Designing a minibinder against a WYL domain-containing protein

The target is a WYL domain-containing protein from Aeromonas.

Target sequence: MDVLAAICRAIHTKHPVAIRYHSMSSGKSERVIVPFTLIDTGLRWHVRDFDRKSSEFRDFVIMRIEALTLLDEDLKANERPDKDIQWTASLS

Starting binder: MSAIERLREKAEDVVASGDSEVKVETADGEELSLRREGNAVYFSLGGEVIVVLKLDPEEPISEDDKRRLKRMLDLLARLIEEERAQ

The predicted pose of the binder on its target:
Amino acid sequence: MDVLAAICRAIHTKHPVAIRYHSMSSGKSERVIVPFTLIDTGLRWHVRDFDRKSSEFRDFVIMRIEALTLLDEDLKANERPDKDIQWTASLS
Amino acid sequence: MSAIERLREKAEDVVASGDSEVKVETADGEELSLRREGNAVYFSLGGEVIVVLKLDPEEPISEDDKRRLKRMLDLLARLIEEERAQ
């Protein structure tokens, strides 16, 4: 499964996504994220999301995402992109 | 011609222009748009930004930027095709 295409679909259909992520600083971890924007910086792709593990809005590097499963769950109010003040301000 | 093909025809012009936007309508009535604002290109479907392409603020549009644009359009084309297959 192409990770970019799967995350793109999850953003559009508003699904949380379970992923395995390879952090350079902390190694492998499993988490559920609520993705809402894919970004191509010219150097790499990353996704902006709400990370349910840390309860923070974060960026994750796409090529470090190994496993991906879309979840059939509703989003919570605090996970919506309009609650991401840091990111929303940078998009205007 | 499909919405994504219509968008492809205009995409390089939008990217080459300063603040500019093109909108097309999919067969299902969703709005597909591409908007450049400053050094970012925003791709939206159904009124929501899905993908952002960031440009180098100090360089003109490169051949690599055109390939990145094509990849983003291919990603959206796949999303639209998957939605229609539902």
């Amino acid at each position: 499964m192409d990770v970019l295409a799967a995350i793109c679909r999850a953003i559009h259909t508003k699904h949380p996504v379970a992923i395995r992520y390879h952090s350079m600083s902390s190694g492998k971890s499993e988490r559920v994220i609520v993705p809402f924007t894919l970004i191509d910086t010219g150097l790499r792709w990353h996704v902006r999301d709400f990370d349910r593990k840390s309860s923070e809005f974060r960026d994750f590097v796409i090529m470090r995402i190994e496993a991906l499963t879309l979840l059939d769950e509703d989003l919570k109010a605090n996970e919506r992109p309009d609650k991401d003040i840091q990111w929303t301000a940078s998009l205007s | 011609m499909s919405a994504i093909e219509r968008l492809r025809e205009k995409a390089e012009d939008v990217v080459a222009s300063g603040d500019s936007e093109v909108k097309v309508e999919t067969a299902d009535g969703e709005e597909l748009s591409l908007r450049r604002e400053g050094n970012a290109v925003y791709f939206s479907l159904g009124g929501e930004v899905i993908v952002v392409l960031k440009l180098d603020p100090e360089e003109p549009i490169s051949e690599d930027d055109k390939r990145r644009l094509k990849r983003m359009l291919d990603l959206l084309a796949r999303l639209i095709e998957e939605e229609r297959a539902q």

All structures and binding effects described here are computed predictions, not measurements.

1. Problem: Mutating the binder's glutamate 48 to arginine, leucine 53 to glutamate and leucine 79 to phenylalanine: keep or toss? Solution: Toss; predicted binding worsens greatly. Glu48, on the binder's fourth strand, forms a salt bridge with target Lys14, whereas arginine sets positive against positive. Likewise, the new Glu53 brings a negative charge beside target Asp40. Phe79, on the binder's second helix, keeps leucine's partners, so repulsion seems the likelier cause. The starting design remains the parent, the best design so far, on which the next trial builds.

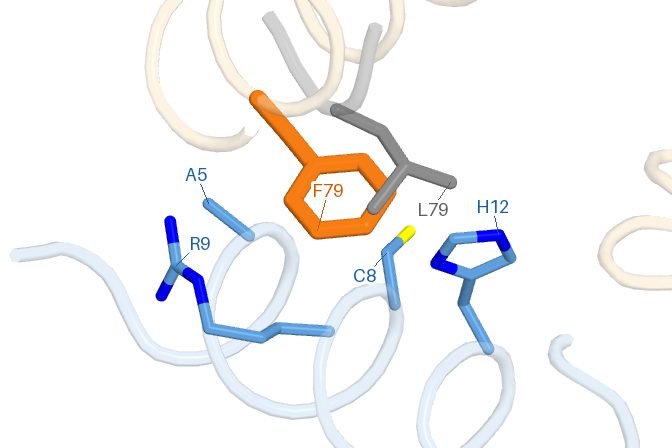
Leucine 79 to phenylalanine, with the old side chain gray, the new one orange, and target Ala5, Cys8, Arg9 and His12 blue. Throughout, dashed lines are the polar contacts of just the one model drawn; the text counts only contacts that most of the models share.

2. Problem: With leucine 53 to valine, lysine 54 to glutamine and leucine 79 to isoleucine, which way does binding move? Solution: Downward; modelled binding deteriorates. Binder Leu79 rests against Cys8, Arg9 and His12 on a target helix. Isoleucine misses His12, as does binder Ile50 now. This may outweigh gains elsewhere, including Gln54 reaching target Thr41.

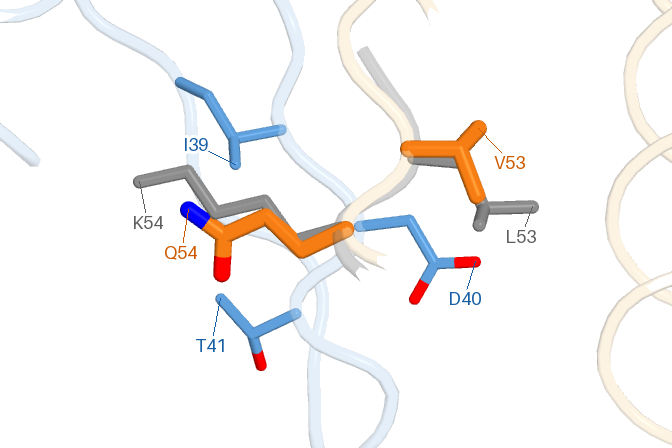
Lysine 54 to glutamine and leucine 53 to valine, beside target Ile39, Asp40 and Thr41.

3. Problem: What verdict describes the effect of glycine 46 to arginine, isoleucine 50 to valine and lysine 54 to alanine? Solution: Decline. The predicted loss is large. Arg46, in a binder loop, hydrogen-bonds to the backbone of target His12 but approaches the positive target Lys14. The binder's smaller Val50 and Ala54 keep their backbone hydrogen bonds to the target strand, yet lose target His12 and Ile39 respectively. Strand pairing alone appears insufficient.

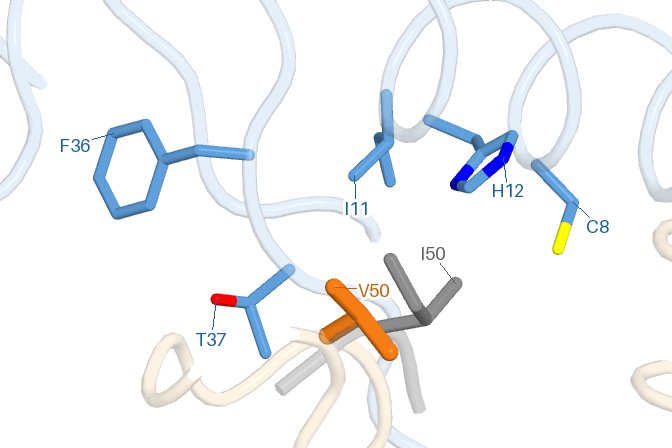
Isoleucine 50 to valine, near target Cys8, Ile11 and His12.

4. Problem: Is the variant with glutamate 37 to leucine, tyrosine 42 to histidine and leucine 75 to isoleucine an upgrade or a downgrade? Solution: A large predicted downgrade. The first two positions have little or no target contact. Binder Leu75 lies against target Leu4, Ala5 and Cys8, and isoleucine loses Cys8. Branching closer to the backbone may fit poorly between these helices.

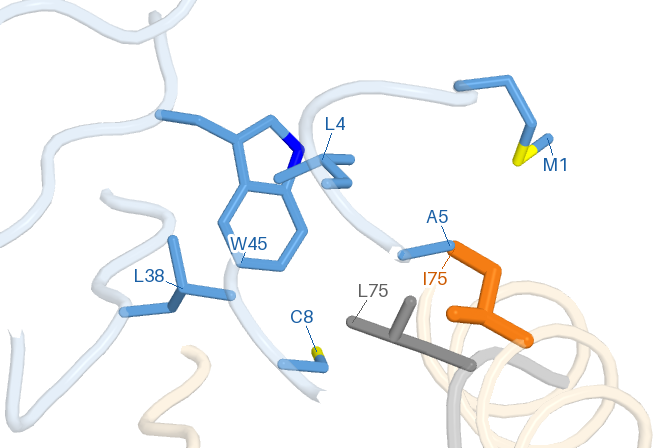
Leucine 75 to isoleucine, among target Leu4, Ala5, Cys8 and Trp45.

5. Problem: Is mutating glutamate 30 to methionine, valine 52 to methionine and arginine 68 to glutamate harmful or helpful? Solution: Harmful, by prediction. Binder Arg68 holds target Asp40 through a salt bridge and a hydrogen bond to its backbone; glutamate replaces both with a like charge. Binder Met52 trades target Thr37 for Ile39 and Trp87, apparently without making up the difference.

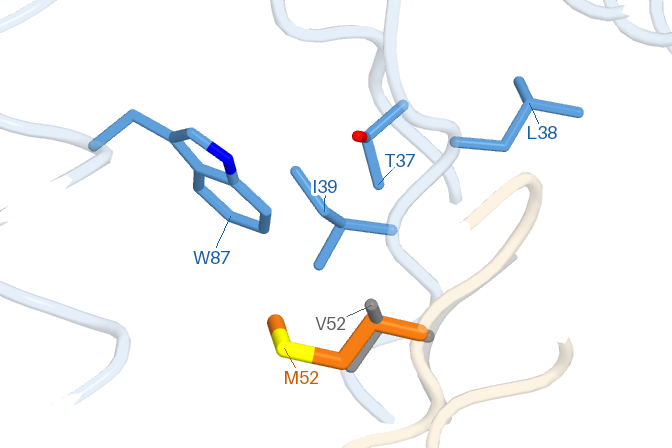
Valine 52 to methionine, with target Thr37, Leu38, Ile39 and Trp87.

6. Problem: After isoleucine 4 to methionine, valine 51 to isoleucine and aspartate 64 to arginine, is the target bound less tightly? Solution: No, more tightly, in the prediction. Binder Ile51 keeps valine's contacts with target Leu38 and Trp45 and, one carbon larger, also reaches Cys8. Binder Arg64 hydrogen-bonds to the backbone of target Gly42, where aspartate has no lasting partner. Binder position 4 stays out of the interface. Fuller hydrophobic packing, the new bond or both may be responsible. All three mutations enter the new parent.

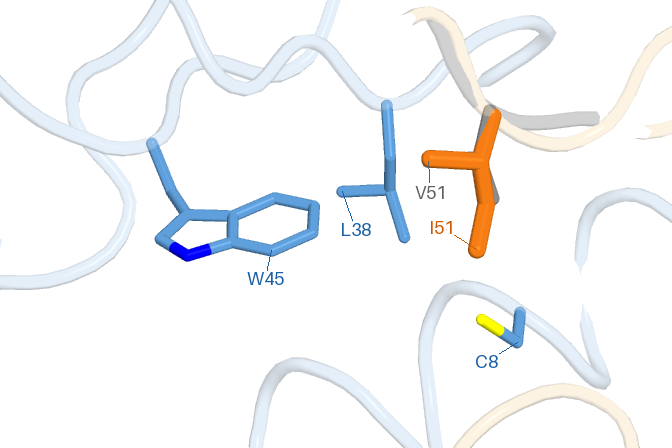
Valine 51 to isoleucine, with target Cys8, Leu38 and Trp45.

7. Problem: Glutamate 30 to aspartate, arginine 68 to glutamine and glutamate 83 to tyrosine: keep or toss? Solution: Toss; computed binding falls sharply. The parent's Glu30 and Glu83 both hydrogen-bond to target His12. The shorter aspartate loses contact, and tyrosine merely leans on the ring. Binder Gln68 still bonds to the backbone of target Asp40 but, being neutral, forms no salt bridge. These polar losses plausibly add up.

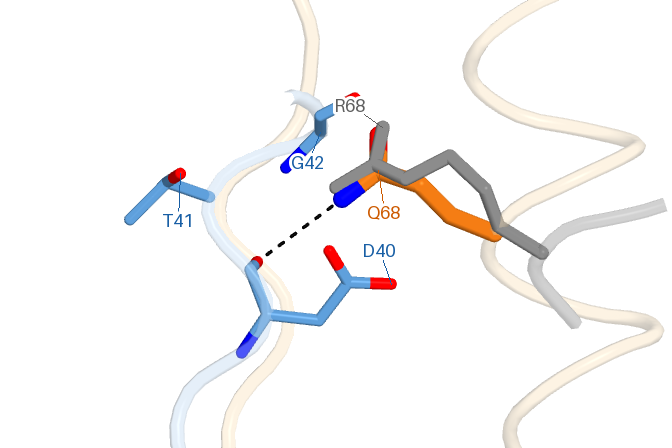
Arginine 68 to glutamine, beside target Asp40, Thr41 and Gly42.

8. Problem: For isoleucine 50 to glycine, arginine 68 to isoleucine and leucine 79 to histidine, in which direction does binding change? Solution: Steeply downward, by prediction. No reliable arrangement of the complex emerges, so the new contacts are unknown. The parent's Ile50 and Leu79 cover the target helix around His12 while its Arg68 pairs with target Asp40, so several anchors probably vanish together.

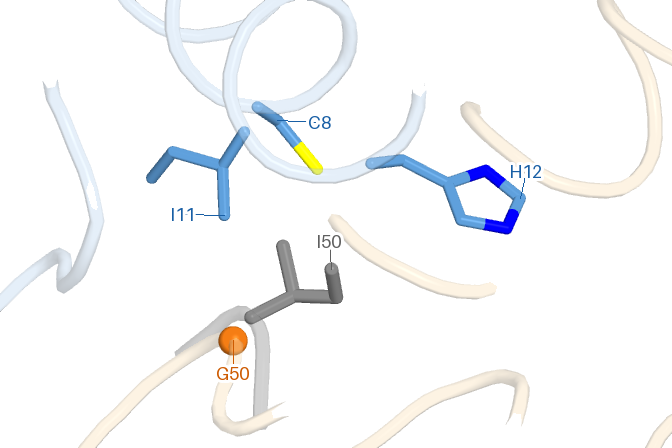
Isoleucine 50 to glycine, with target Cys8, Ile11 and His12.

9. Problem: What follows from arginine 68 to glutamate, arginine 78 to glutamate and glutamate 82 to aspartate? Solution: Decline. Modelled binding is far weaker. The charge reversals remove the salt bridges to target Asp40 and Asp2 respectively, although binder Asp82 preserves the one to target Arg9. The target's two aspartates seem to call for positive partners.

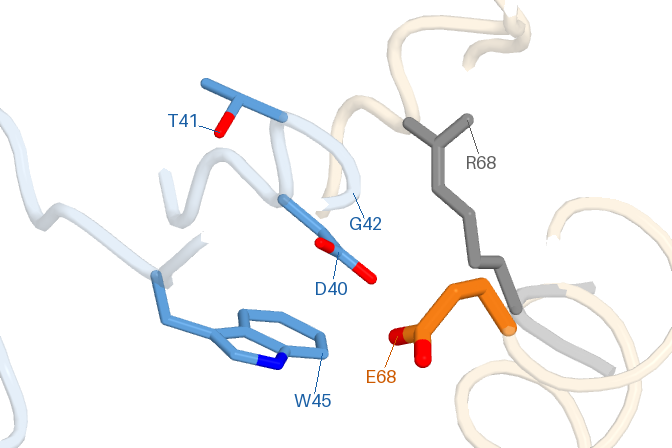
Arginine 68 to glutamate, near target Asp40, Gly42 and Trp45.

10. Problem: Do valine 49 to isoleucine, valine 52 to lysine and lysine 54 to glutamate make an upgrade or a downgrade? Solution: A predicted upgrade. Binder Val49 only grazes the target, whereas isoleucine meets target Trp87. Binder Lys52 gives up target Thr37, keeps Ile39 and also reaches Trp87; lysine's long hydrocarbon stem can suit an aromatic face. Covering Trp87 may help, though Met52 reaches it in trial 5 without a net gain. Binder Glu54 keeps the parent's contacts with target Ile39, Asp40 and Thr41, leaving its contribution unclear. All three mutations carry forward into the parent.

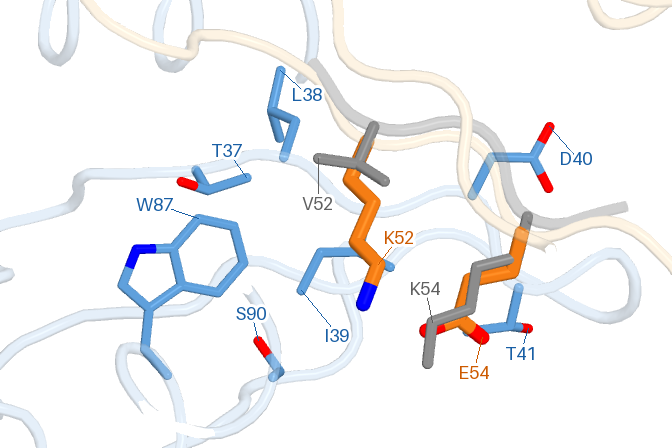
Valine 52 to lysine and lysine 54 to glutamate, with target Thr37 through Thr41 and Trp87.

11. Problem: Is mutating glutamate 48 to tyrosine, glutamate 54 to aspartate and leucine 75 to valine harmful or helpful? Solution: Very harmful, as computed. Binder Tyr48 touches target Lys14 but forfeits the salt bridge. Binder Asp54 retains its charge yet loses target Ile39, and binder Val75 exchanges target Ala5 and Trp45 for Cys8. Lost charge pairing and shorter reach could both matter.

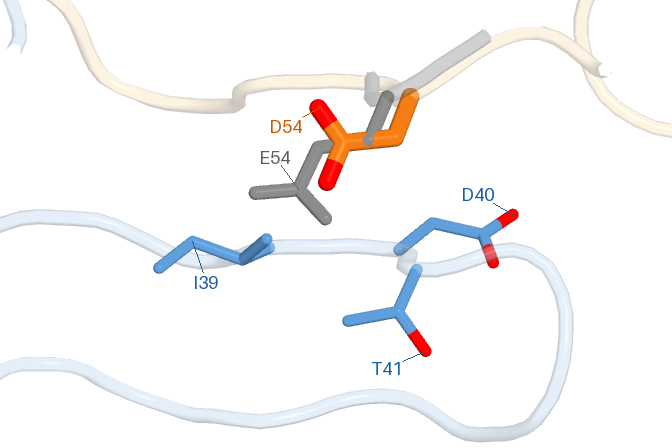
Glutamate 54 to aspartate, beside target Ile39, Asp40 and Thr41.

12. Problem: After glutamate 54 to threonine, leucine 75 to isoleucine and glutamate 83 to tyrosine, is the target held less tightly? Solution: Yes, far less tightly, the prediction says. Threonine loses target Ile39 and Thr41, isoleucine loses target Leu4 and Ala5, and tyrosine drops the hydrogen bond to target His12. The bridge from binder Arg78 to target Asp2 also disappears, suggesting that the helices sit together less well.

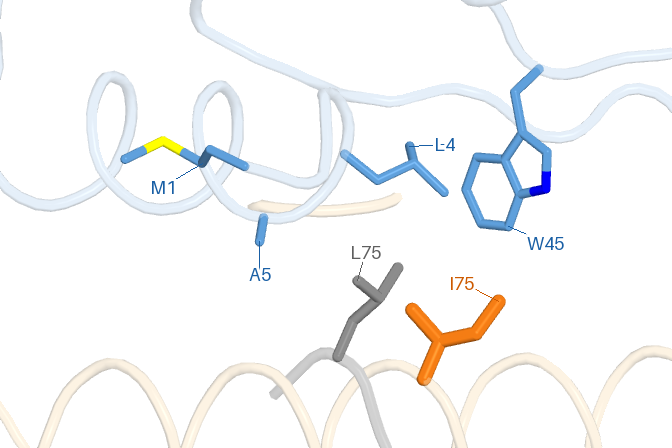
Leucine 75 to isoleucine, with target Met1, Leu4, Ala5 and Trp45.

13. Problem: Tyrosine 42 to phenylalanine, glutamate 48 to alanine and glutamate 54 to leucine: keep or toss? Solution: Toss; expected binding worsens. Phenylalanine preserves the contact with target Leu91. Alanine, however, cannot pair with target Lys14, and neither Leu54 nor Lys52 of the binder now touches target Ile39. Those losses are the likelier explanation.

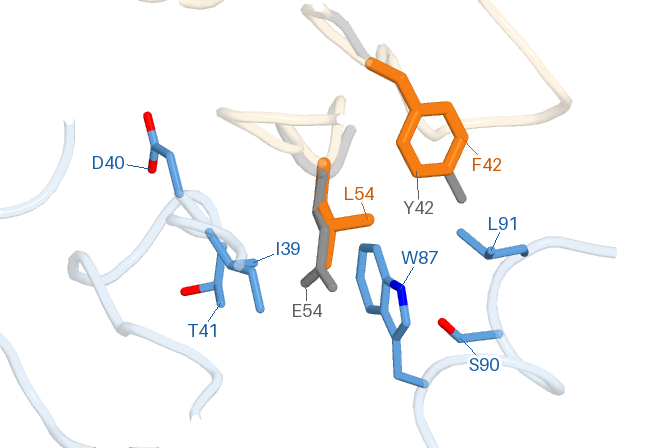
Glutamate 54 to leucine and tyrosine 42 to phenylalanine, with target Ile39, Thr41, Trp87 and Leu91.

14. Problem: With arginine 64 to histidine, leucine 75 to methionine and leucine 79 to tyrosine, which way does binding go? Solution: Downward; predicted binding deteriorates greatly. Histidine loses the bond to target Gly42. Of the leucines' target partners, methionine keeps only Leu4 and tyrosine only Cys8. Longer or bulkier side chains here touch less of the target, which suggests that shape matters more than size.

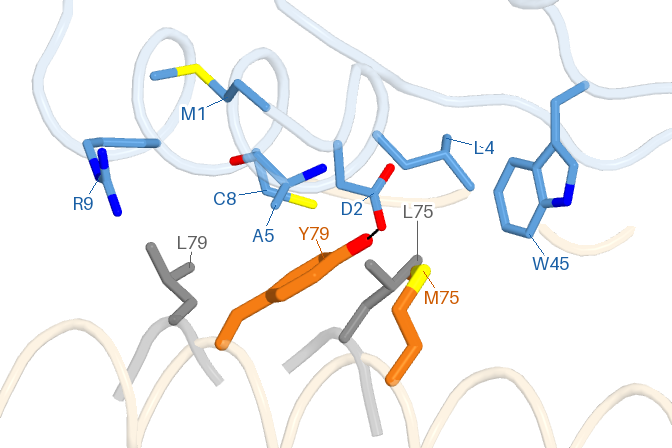
Leucine 79 to tyrosine and leucine 75 to methionine, near target Leu4, Ala5, Cys8, Arg9 and Trp45.

15. Problem: Which word sums up isoleucine 51 to aspartate, leucine 79 to valine and glutamate 82 to tyrosine? Solution: Decline. The computed drop is large, and the binder cannot be placed with confidence. Judging from the parent, aspartate would push a charge against the target's hydrophobic Leu38 and Trp45, valine would shorten the reach toward its helix, and tyrosine would remove the salt bridge to its Arg9.

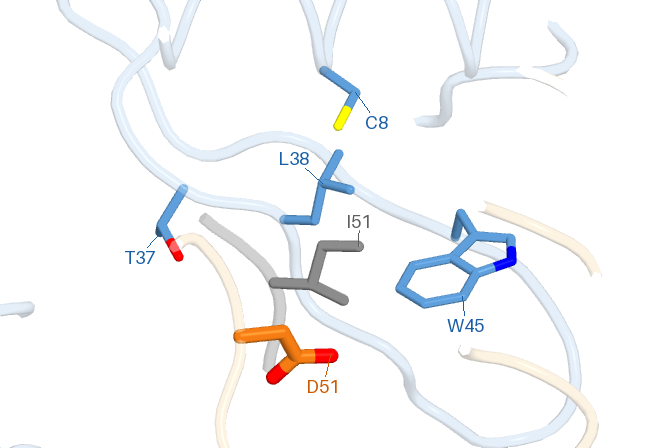
Isoleucine 51 to aspartate, with target Cys8, Thr37, Leu38 and Trp45.

16. Problem: Are arginine 68 to lysine, arginine 71 to tyrosine and leucine 75 to methionine together an upgrade or a downgrade? Solution: A large downgrade in modelled binding. Binder Tyr71 settles against target Leu4 and Trp45, which arginine only brushes. But binder Met75 loses target Ala5 and Trp45, and binder Lys68, although positive, makes neither of arginine's bonds to target Asp40. Arginine's reach and forked tip may matter as well as its charge.

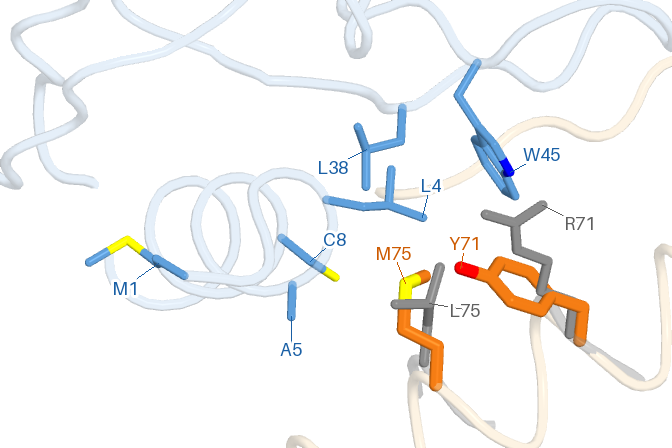
Leucine 75 to methionine and arginine 71 to tyrosine, among target Leu4, Ala5, Cys8 and Trp45.

The best design overall comes from trial 10 and is predicted to bind better than the start. It carries Met4, Ile51 and Arg64 from trial 6, together with Ile49, Lys52 and Glu54.

Final binder: MSAMERLREKAEDVVASGDSEVKVETADGEELSLRREGNAVYFSLGGEIIIKLELDPEEPISERDKRRLKRMLDLLARLIEEERAQ

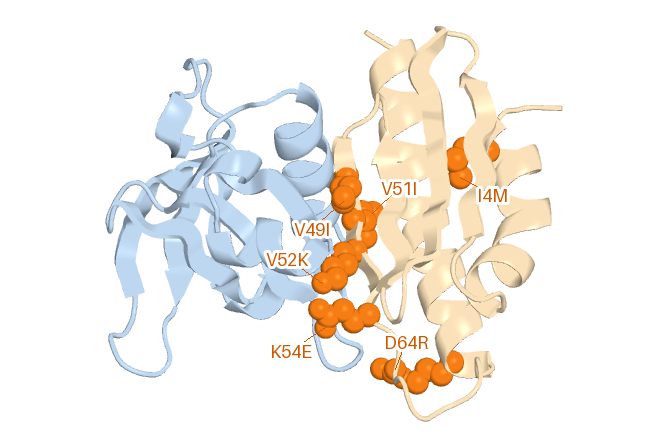
The whole final complex, with the target pale blue, the binder pale orange and side chains that differ from the start as orange spheres.

What does this target want from a binder? Every trial combines mutations, so preferences at single positions are inferences. The predictions favor a binder strand whose backbone at positions 50, 52 and 54 pairs with target Leu38 and Asp40. Along it, they favor isoleucine at 50 against target Ile11 and His12, and at 51 against target Leu38 and Trp45. Binder Ile49 and Lys52 supply hydrocarbon surface for target Trp87, while glutamate at 54 spans target Ile39 and Thr41.

On the binder's second helix, the predictions favor leucines at 75 and 79 against the target helix running from Leu4 to His12, with binder Met72 beside target Trp45. Around this core they favor matched polar partners: binder Arg68 with target Asp40, Arg78 with target Asp2, Arg64 with the backbone of target Gly42, Glu48 with target Lys14, Glu82 with target Arg9, and Glu30 and Glu83 with target His12.

The predictions argue against like charges beside target Lys14 or Asp40, a charge at binder position 51, and smaller side chains at binder positions 50 and 54. Every tested variant that replaces binder Arg68, Leu75 or Leu79 is predicted to bind less well, even when the substitute looks chemically similar.